The starting design was a nanobody directed at BgtE-5845, a protein of the powdery mildew fungus Blumeria graminis. All structures and binding outcomes described here came from computation, not measurement.

Target: MRPFQLLSAIAVFNSLKIVAGESYWDCKGIPILFRTVHAAVELAFTSQPGSISGYPSICRTTPLRTGPDERRQFPLTDTGARWQGGGITYYVEATRDKRHCEVFGTAGGVYKCTLVLRD

Starting nanobody: QVQLVESGGGLVQPGGSLRLSCAASRSISSFYNVGWYRQAPGKERESVASHIVDGSKYYADSVKGRFTISRDNAKNTVYLQMNSLKPEDTAVYYCTTSKGSEEDESWGQGTQVTVSS

Predicted starting complex, target first:
């Protein structure tokens, strides 16, 4: 199997989960699943800041308009594996209660991914 | 824009119970989260409970085991069951929704809960 066909199989597998009703963030055509994002948020609030290759980081440049709730960032993978270092292609920024939970991609500059709710 | 209307607040004795309701003008399954904030006089707003669209829930430590958030999608309604109420639960309770960002947050006008002997 060529590397291209292996990557296509991973994309098909993730697409089957989306067809089965799982919601996701769409990052320029790449789906980042709810479970991947929520696991990263949990890790962001249960790990010491900086302890995993500089993450989680505390967002000090985006003040919360609704109160003193702290936001943290943690990188994401598009495979569902836990990010443990290296390049950052996606990340989440969230509050502990996930009332604010946003996903960003970094290719070609930082951009906001689009939430897609499957109902 | 969604409209949110809270009800069920009132005066109750310590140890009592109340059930707050939040009626939404649109399907609540179209939001990433629904939930409850509260604000007591002279205090900052605090998150009380949140119900994420995937079914996961958050509770503030101060209400865990006493409060239960739930939703009825057919009625477009979110509930907060508040048991074993304490004077420190006295606040205005706000229903909120969002698609995960502060810019798309919606708030009701609030309902007063007073726990007093």
């Amino acid at each position: 199997m060529r590397p291209f066909q292996l990557l296509s199989a991973i994309a098909v597998f993730n697409s089957l989960k989306i067809v089965a009703g799982e919601s996701y963030w769409d990052c320029k055509g790449i789906p980042i699943l709810f479970r991947t994002v929520h696991a990263a948020v949990e890790l962001a609030f249960t790990s010491q800041p900086g302890s995993i290759s500089g993450y989680p980081s505390i967002c000090r440049t985006t003040p919360l308009r609704t109160g003193p709730d702290e936001r943290r960032q943690f990188p994401l993978t598009d495979t569902g594996a836990r990010w443990q270092g290296g390049g950052i292609t996606y990340y989440v920024e969230a509050t502990r209660d996930k009332r604010h939970c946003e996903v960003f991609g970094t290719a070609g500059g930082v951009y906001k991914c689009t939430l897609v709710l499957r109902d | 824009q969604v409209q949110l209307v809270e009800s069920g607040g009132g005066l109750v004795q310590p140890g009592g119970s109340l059930r707050l309701s939040c009626a939404a003008s649109r399907s609540i399954s179209s939001f990433y989260n629904v939930g409850w904030y509260r604000q007591a006089p002279g205090k900052e707003r605090e998150s009380v409970a949140s119900h994420i669209v995937d079914g996961s829930k958050y509770y503030a430590d101060s209400v865990k085991g006493r409060f239960t958030i739930s939703r009825d999608n057919a009625k477009n309604t979110v509930y907060l069951q508040m048991n074993s109420l304490k004077p420190e639960d006295t606040a205005v309770y706000y229903c909120t929704t969002s698609k995960g960002s502060e810019e798309d947050e919606s708030w009701g006008q609030g309902t007063q809960v007073t726990v007093s002997s």

Numbering ran sequentially along each chain, not by an antibody scheme. The binder's CDR1 placed Tyr32 among the target's Trp25, Phe34, His38, Lys98, Cys101 and Leu115, while CDR2 met Phe34, His38, Arg96 and Asp97. CDR3 ran alongside target residues 99 to 102, and the binder's Asn33, Tyr37, Thr96 and Ser98 all hydrogen-bonded to the target's Arg99. Each mutant was built on the running best and compared with it.

The first mutation was tyrosine 58 to phenylalanine, in CDR2, where the ring lay against the target's Arg96 and Asp97. Predicted binding was essentially unchanged. Phenylalanine kept the same contacts, suggesting that the hydroxyl added little.

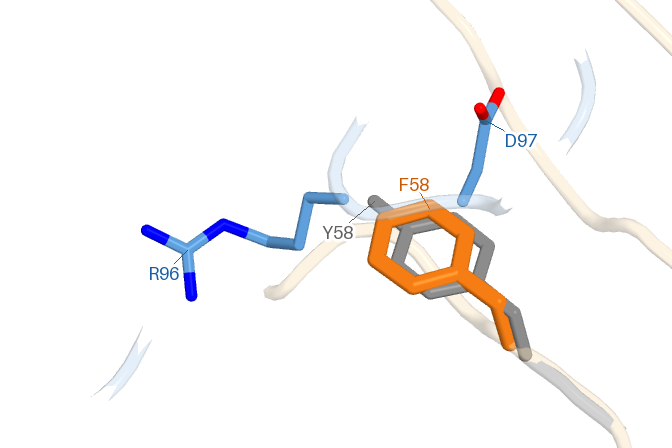
Tyrosine 58 to phenylalanine beside the target's Arg96 and Asp97, with the old side chain gray, the new one orange and target residues blue. Here and below, any dashes link polar atoms that lie close in one sampled model; the text counts only contacts that most of the models share.

Tyrosine 32 to phenylalanine was paired with aspartate 54 to tyrosine, in CDR2. Both original residues touched the target's Phe34 and hydrogen-bonded to its His38. The mutant was predicted to bind worse. Phe32 kept most of the packing and Tyr54 reached the target's Glu22 and Ser23, but neither bonded to His38, and losing both links may have been costly.

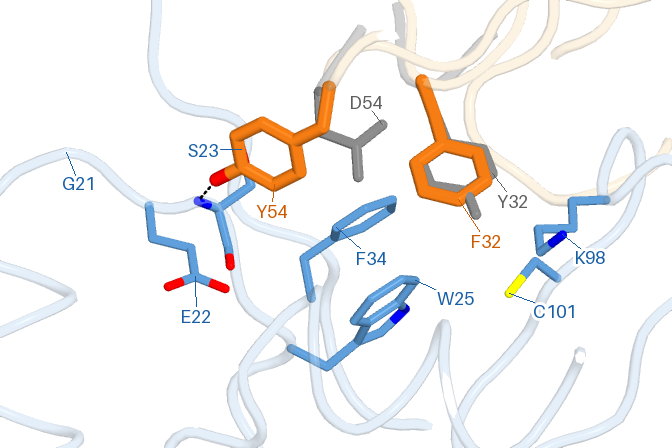
Tyrosine 32 to phenylalanine and aspartate 54 to tyrosine, with the target's Ser23, Trp25 and Phe34.

Next, tyrosine 32 to glutamate replaced the ring beside the target's Trp25 and Phe34, while serine 101 to asparagine changed a CDR3 residue resting against the target's Glu102. The combination was computed to be unfavorable. Glu32 found no stable partner, and Asn101 only grazed the target. A carboxylate probably suited the largely nonpolar patch poorly, although either mutation could have contributed.

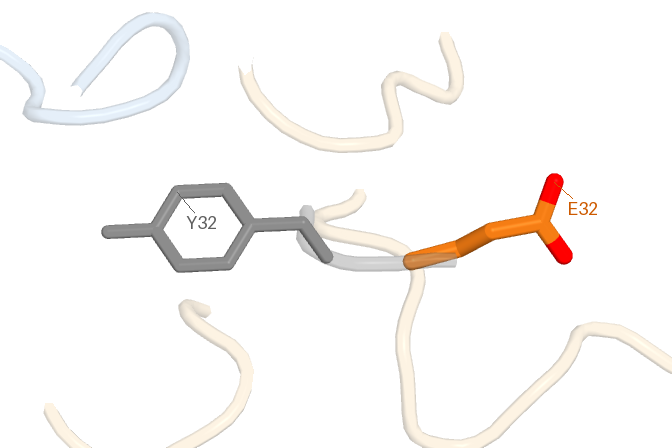
Tyrosine 32 to glutamate, with the old binder laid onto the new pose and no target residue near enough to draw.

Serine 98 to phenylalanine altered a CDR3 residue that hydrogen-bonded to the backbone of the target's Arg99. This mutant was expected to be a weaker binder. The ring lay against the target's Arg99 and His100, but the backbone hydrogen bond between binder Gly100 and target Cys101 disappeared, as did binder Tyr37's bond to Arg99. The added bulk likely disturbed the loop's close fit.

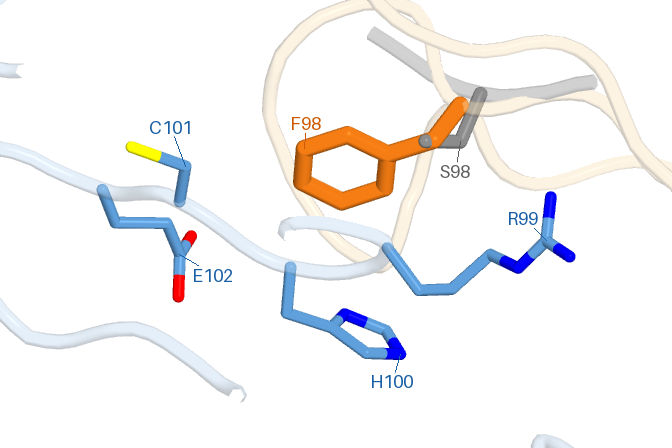
Serine 98 to phenylalanine near the target's Arg99, His100 and Cys101.

Tyrosine 32 to glycine removed the side chain from the patch around the target's Trp25. With it came glutamate 102 to asparagine, at a CDR3 residue that touched the target's Arg65 and His100 and formed a salt bridge with Arg71. The pair was predicted to bind worse. Asn102 still hydrogen-bonded to Arg71, whereas Gly32 made no lasting contact, so the vacated patch was a plausible cause.

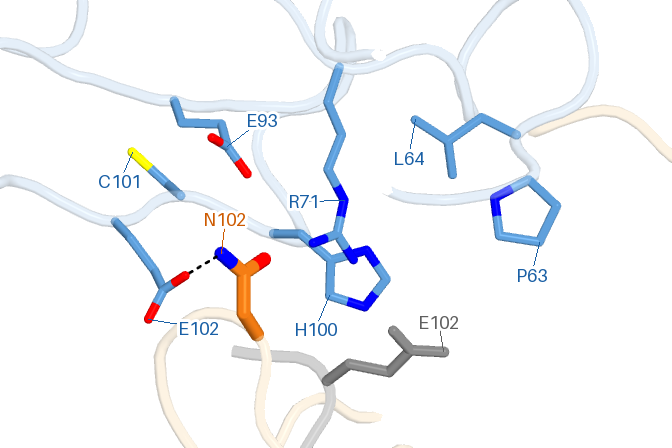
Glutamate 102 to asparagine, with the target's Leu64, Arg71 and His100.

Another mutant combined tyrosine 32 to serine with aspartate 54 to proline, again replacing two partners of the target's Phe34 and His38. It was computed to be highly unfavorable. Ser32 fell out of contact, and Pro54 touched Phe34 but could not hydrogen-bond to His38. The binder's Val53 also left Phe34, suggesting a loosened hold on this helix.

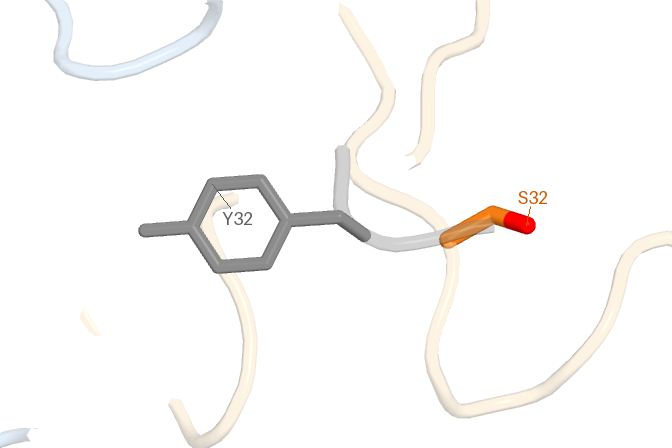
Tyrosine 32 to serine, with the old binder laid onto the new pose and no target residue within drawing range.

Serine 98 to histidine and serine 101 to alanine changed CDR3 residues that met the target's Arg99 backbone and Glu102, respectively. A weaker binder was expected. Both replacements made only marginal contact, and the backbone bond from binder Gly100 to target Cys101 was lost again. As with phenylalanine, a ring at position 98 may have been too large.

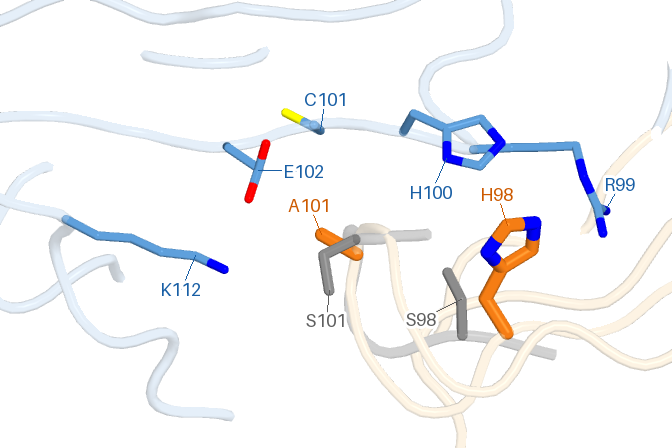
Serine 98 to histidine and serine 101 to alanine, along the target's Arg99, His100, Cys101 and Glu102.

Serine 101 to lysine was then made alone, at the residue lying against the target's Glu102. It was predicted to bind about as well as the running best. Lysine touched that glutamate without forming a salt bridge, so the opposite charges apparently brought no net gain.

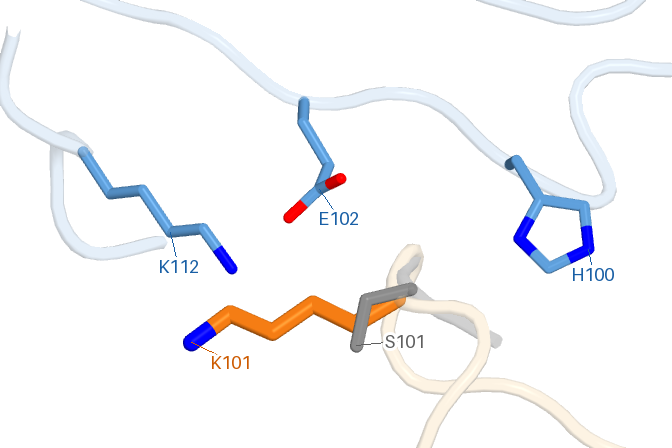
Serine 101 to lysine near the target's His100, Glu102 and Lys112.

Lysine 99 to tyrosine changed a CDR3 residue that only brushed the target's Leu115. The mutation was computed to be neutral. Tyrosine stayed equally peripheral, probably leaving its nonpolar surface unused.

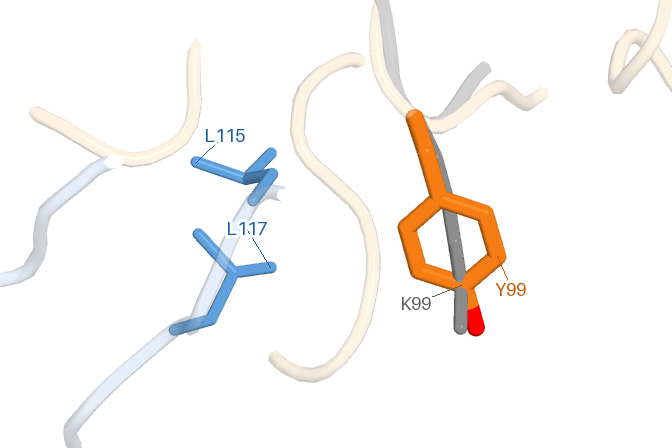
Lysine 99 to tyrosine beside the target's Leu115 and Leu117.

Asparagine 33 to arginine, in CDR1, accompanied aspartate 54 to histidine. The asparagine had bonded to the target's Arg99 backbone, and the aspartate to its His38. Expected binding stayed about level. Arg33 touched Arg99, though the binder's Tyr37 and Thr96 lost their bonds to it, while His54 remained against the target's Phe34 and bonded to Ser23. Position 54's link to His38 thus seemed dispensable, at least with Tyr32 present.

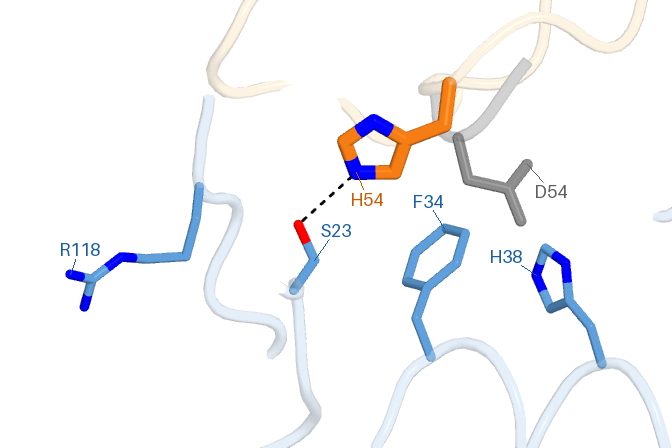
Aspartate 54 to histidine, with the target's Ser23, Phe34 and His38.

Tyrosine 58 to aspartate replaced the ring against the target's Arg96 and Asp97, and threonine 96 to serine trimmed a CDR3 residue bonded to the target's Arg99. Together they were predicted to bind worse. Asp58 scarcely reached Asp97, and Ser96 held no consistent contact. Lost packing, a new acid near Asp97 or the missing hydrogen bond could each have mattered.

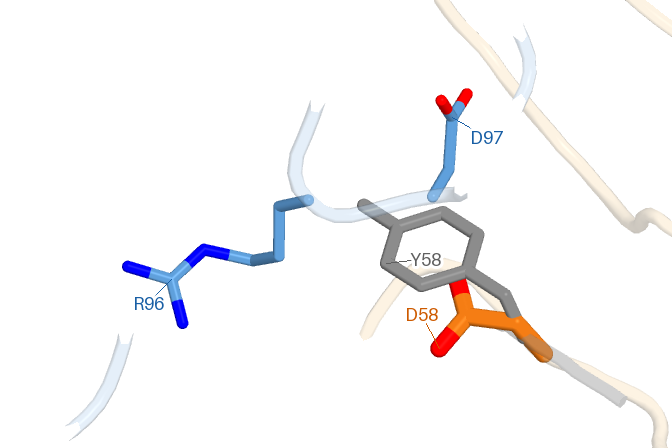
Tyrosine 58 to aspartate beside the target's Arg96 and Asp97.

Lysine 57 to threonine changed a CDR2 residue that had no regular contact with the target. It was computed to be favorable, and the mutant became the running best. Threonine had no such contact either, so the contacts did not explain the gain.

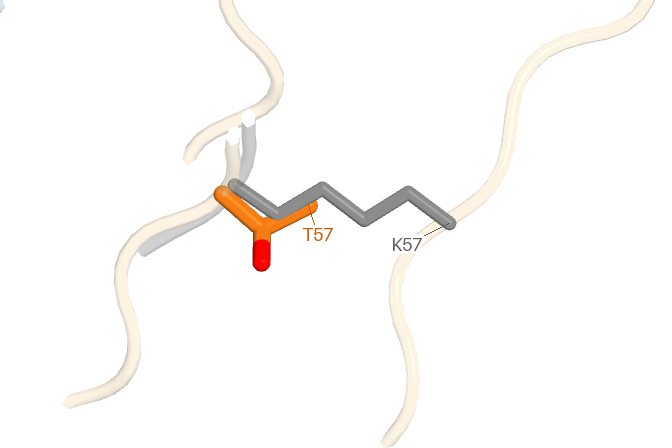
Lysine 57 to threonine, with no target residue close enough to show.

With Thr57 in place, serine 30 to threonine was joined to tyrosine 32 to histidine. The serine grazed the target's Leu117, while the tyrosine filled its usual patch and bonded to the target's His38. The mutant was expected to be a weaker binder. Thr30 remained marginal, and His32 kept the target's Trp25, Phe34, Lys98 and Leu115 but lost His38 and Cys101. The smaller ring probably filled the site incompletely.

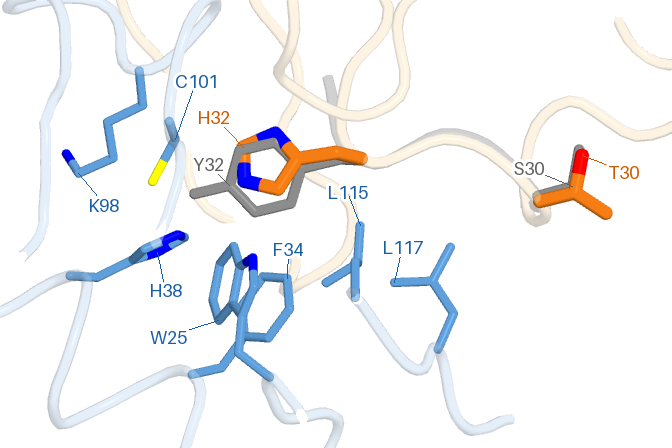
Serine 30 to threonine and tyrosine 32 to histidine, with the target's Trp25, Phe34, His38 and Leu117.

Tyrosine 32 to aspartate, made alone, replaced the same ring among the target's Trp25, Phe34 and Leu115. It was predicted to bind far worse. Aspartate made no persistent contact, presumably being too short and too polar for this surface. Here the loss could be assigned to position 32 itself.

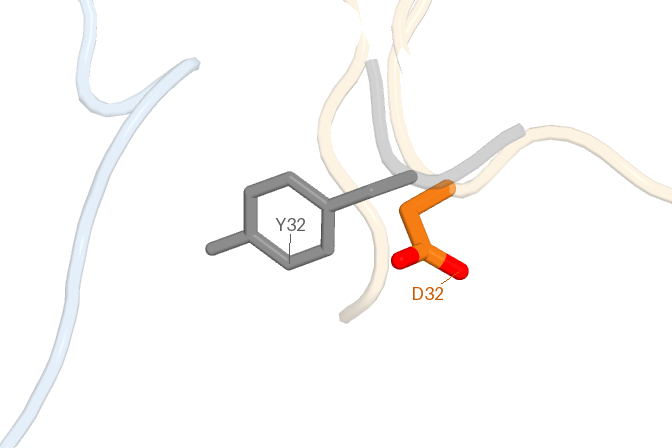
Tyrosine 32 to aspartate, with the old binder laid onto the new pose and no target residue near enough to appear.

Isoleucine 52 to valine shortened a CDR2 residue touching the target's Lys98, and was combined with glutamate 102 to proline. In the running best, that glutamate met the target's Pro63, Leu64 and His100 and paired with Arg71. The mutant was expected to be a stronger binder, and both mutations were carried forward. Val52 retained Lys98, Pro102 rested against His100, and the binder's Ser101 gained a hydrogen bond to the target's Glu102. Proline may have stiffened CDR3 enough to offset the lost salt bridge, though neither mutation was tried alone.

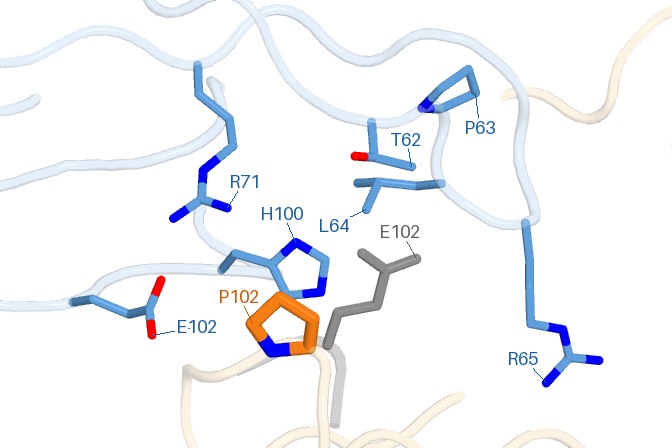
Glutamate 102 to proline, with the target's Leu64, Arg71 and His100.

Serine 98 to glutamate and serine 101 to glutamate followed. Ser98 bonded to the target's Arg99 backbone, and Ser101 now bonded to the target's Glu102 and Lys112. The pair was computed to be strongly unfavorable. Glu98 bonded to the target's His100 instead, while Glu101 formed a salt bridge with Lys112 but sat close to the target's Glu102. Repulsion there and crowding at position 98 were both plausible causes.

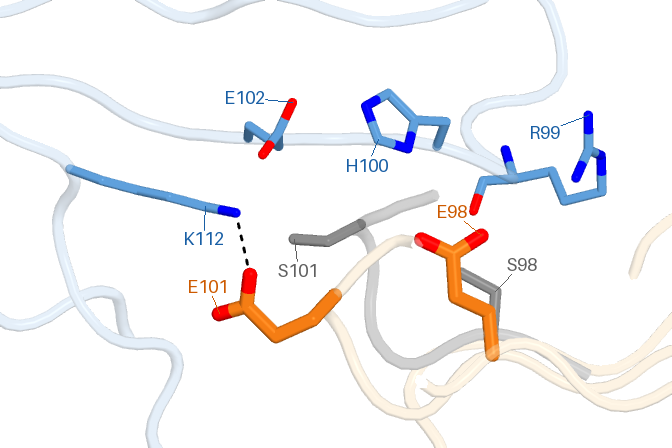
Serine 98 to glutamate and serine 101 to glutamate, with the target's Arg99, His100, Glu102 and Lys112.

Asparagine 33 to serine came with glutamate 105 to aspartate, in CDR3. In the running best, the asparagine bonded to the target's backbone at Asp97 and Lys98, and the glutamate formed a salt bridge with Arg99 and a hydrogen bond with His100. This mutant was predicted to bind better and became the running best. Ser33 bonded to the Arg99 backbone, while Asp105 kept both polar interactions and also nestled against both partners. The binder's Thr57 and Tyr58 gained contacts with the target's Lys98. Shorter side chains may have allowed a closer fit, with the credit unresolved between them.

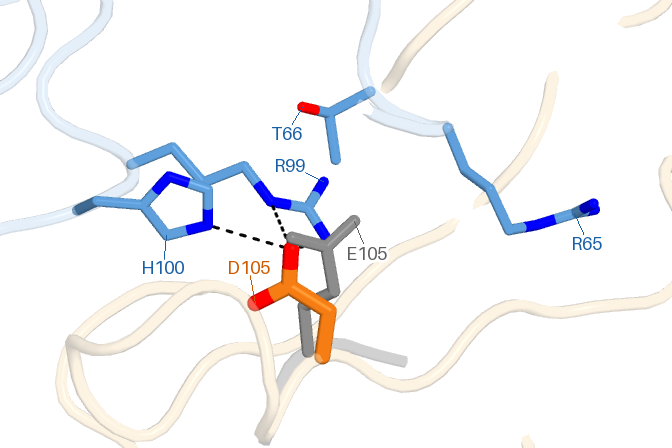
Glutamate 105 to aspartate beside the target's Arg99 and His100.

Aspartate 105 to arginine reversed the charge facing the target's Arg99 and His100. A much weaker binder was expected. Arg105 bonded to the Arg99 backbone, but the salt bridge gave way to neighboring positive charges, and the binder's Ser33 lost its hold on Arg99. This pointed to a preference for negative charge at position 105.

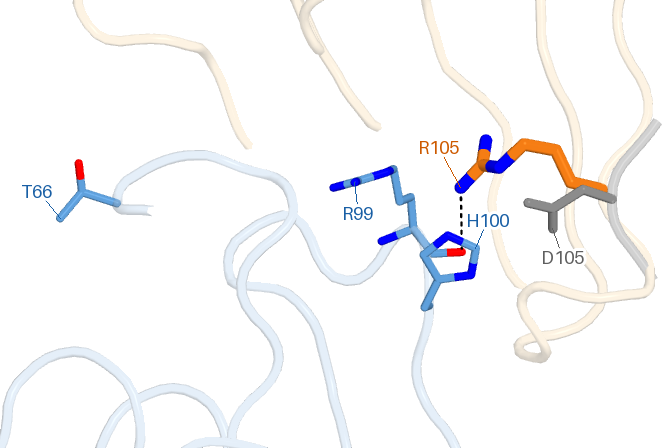
Aspartate 105 to arginine, with the target's Thr66, Arg99 and His100.

Tyrosine 32 to isoleucine, at the residue spanning the target's Trp25, Phe34 and His38, was paired with glycine 100 to asparagine, at the backbone partner of the target's Cys101. The mutant was predicted to bind much worse. Ile32 retained the target's Trp25, Phe34 and Leu115 but lost His38, Arg99 and Cys101. Asn100 touched Leu115, and the backbone bond was gone. Both mutations probably hurt, though their effects were not separated.

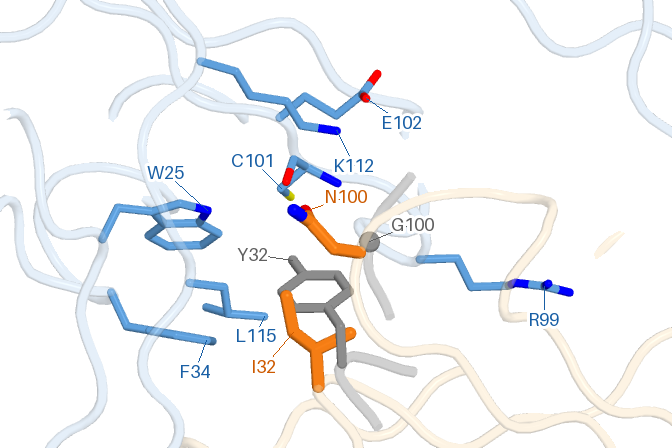
Tyrosine 32 to isoleucine and glycine 100 to asparagine, with the target's Trp25, Phe34, Cys101 and Leu115.

The best design overall carried asparagine 33 to serine, isoleucine 52 to valine, lysine 57 to threonine, glutamate 102 to proline and glutamate 105 to aspartate. It was predicted to bind far better than the start, with a confidently modelled interface.

Final nanobody: QVQLVESGGGLVQPGGSLRLSCAASRSISSFYSVGWYRQAPGKERESVASHVVDGSTYYADSVKGRFTISRDNAKNTVYLQMNSLKPEDTAVYYCTTSKGSPEDDSWGQGTQVTVSS

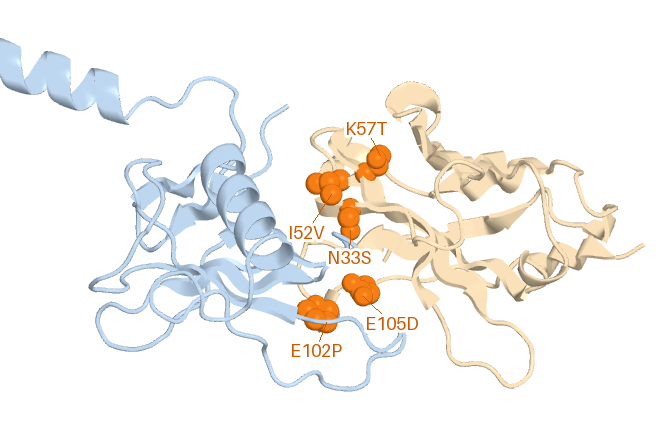
The whole final complex, with the target pale blue, the binder pale orange and side chains that differ from the start as orange spheres.

Against this target, the predictions favored tyrosine at binder position 32, covering the target's Trp25, Phe34 and Leu115 while hydrogen-bonding to His38. They also favored an acid at binder position 105, facing the target's Arg99 and His100, and an aromatic ring at 58 against Arg96 and Asp97. Along target residues 99 to 102, they favored small binder residues, with serine at 98 and glycine at 100 to preserve the backbone bond to Cys101. Thr57 helped on its own, while Val52 with Pro102, and Ser33 with Asp105, were favored as pairs. The predictions argued against small or acidic residues at binder position 32, bulk at 98, glutamates at 98 and 101 together, and positive charge at 105.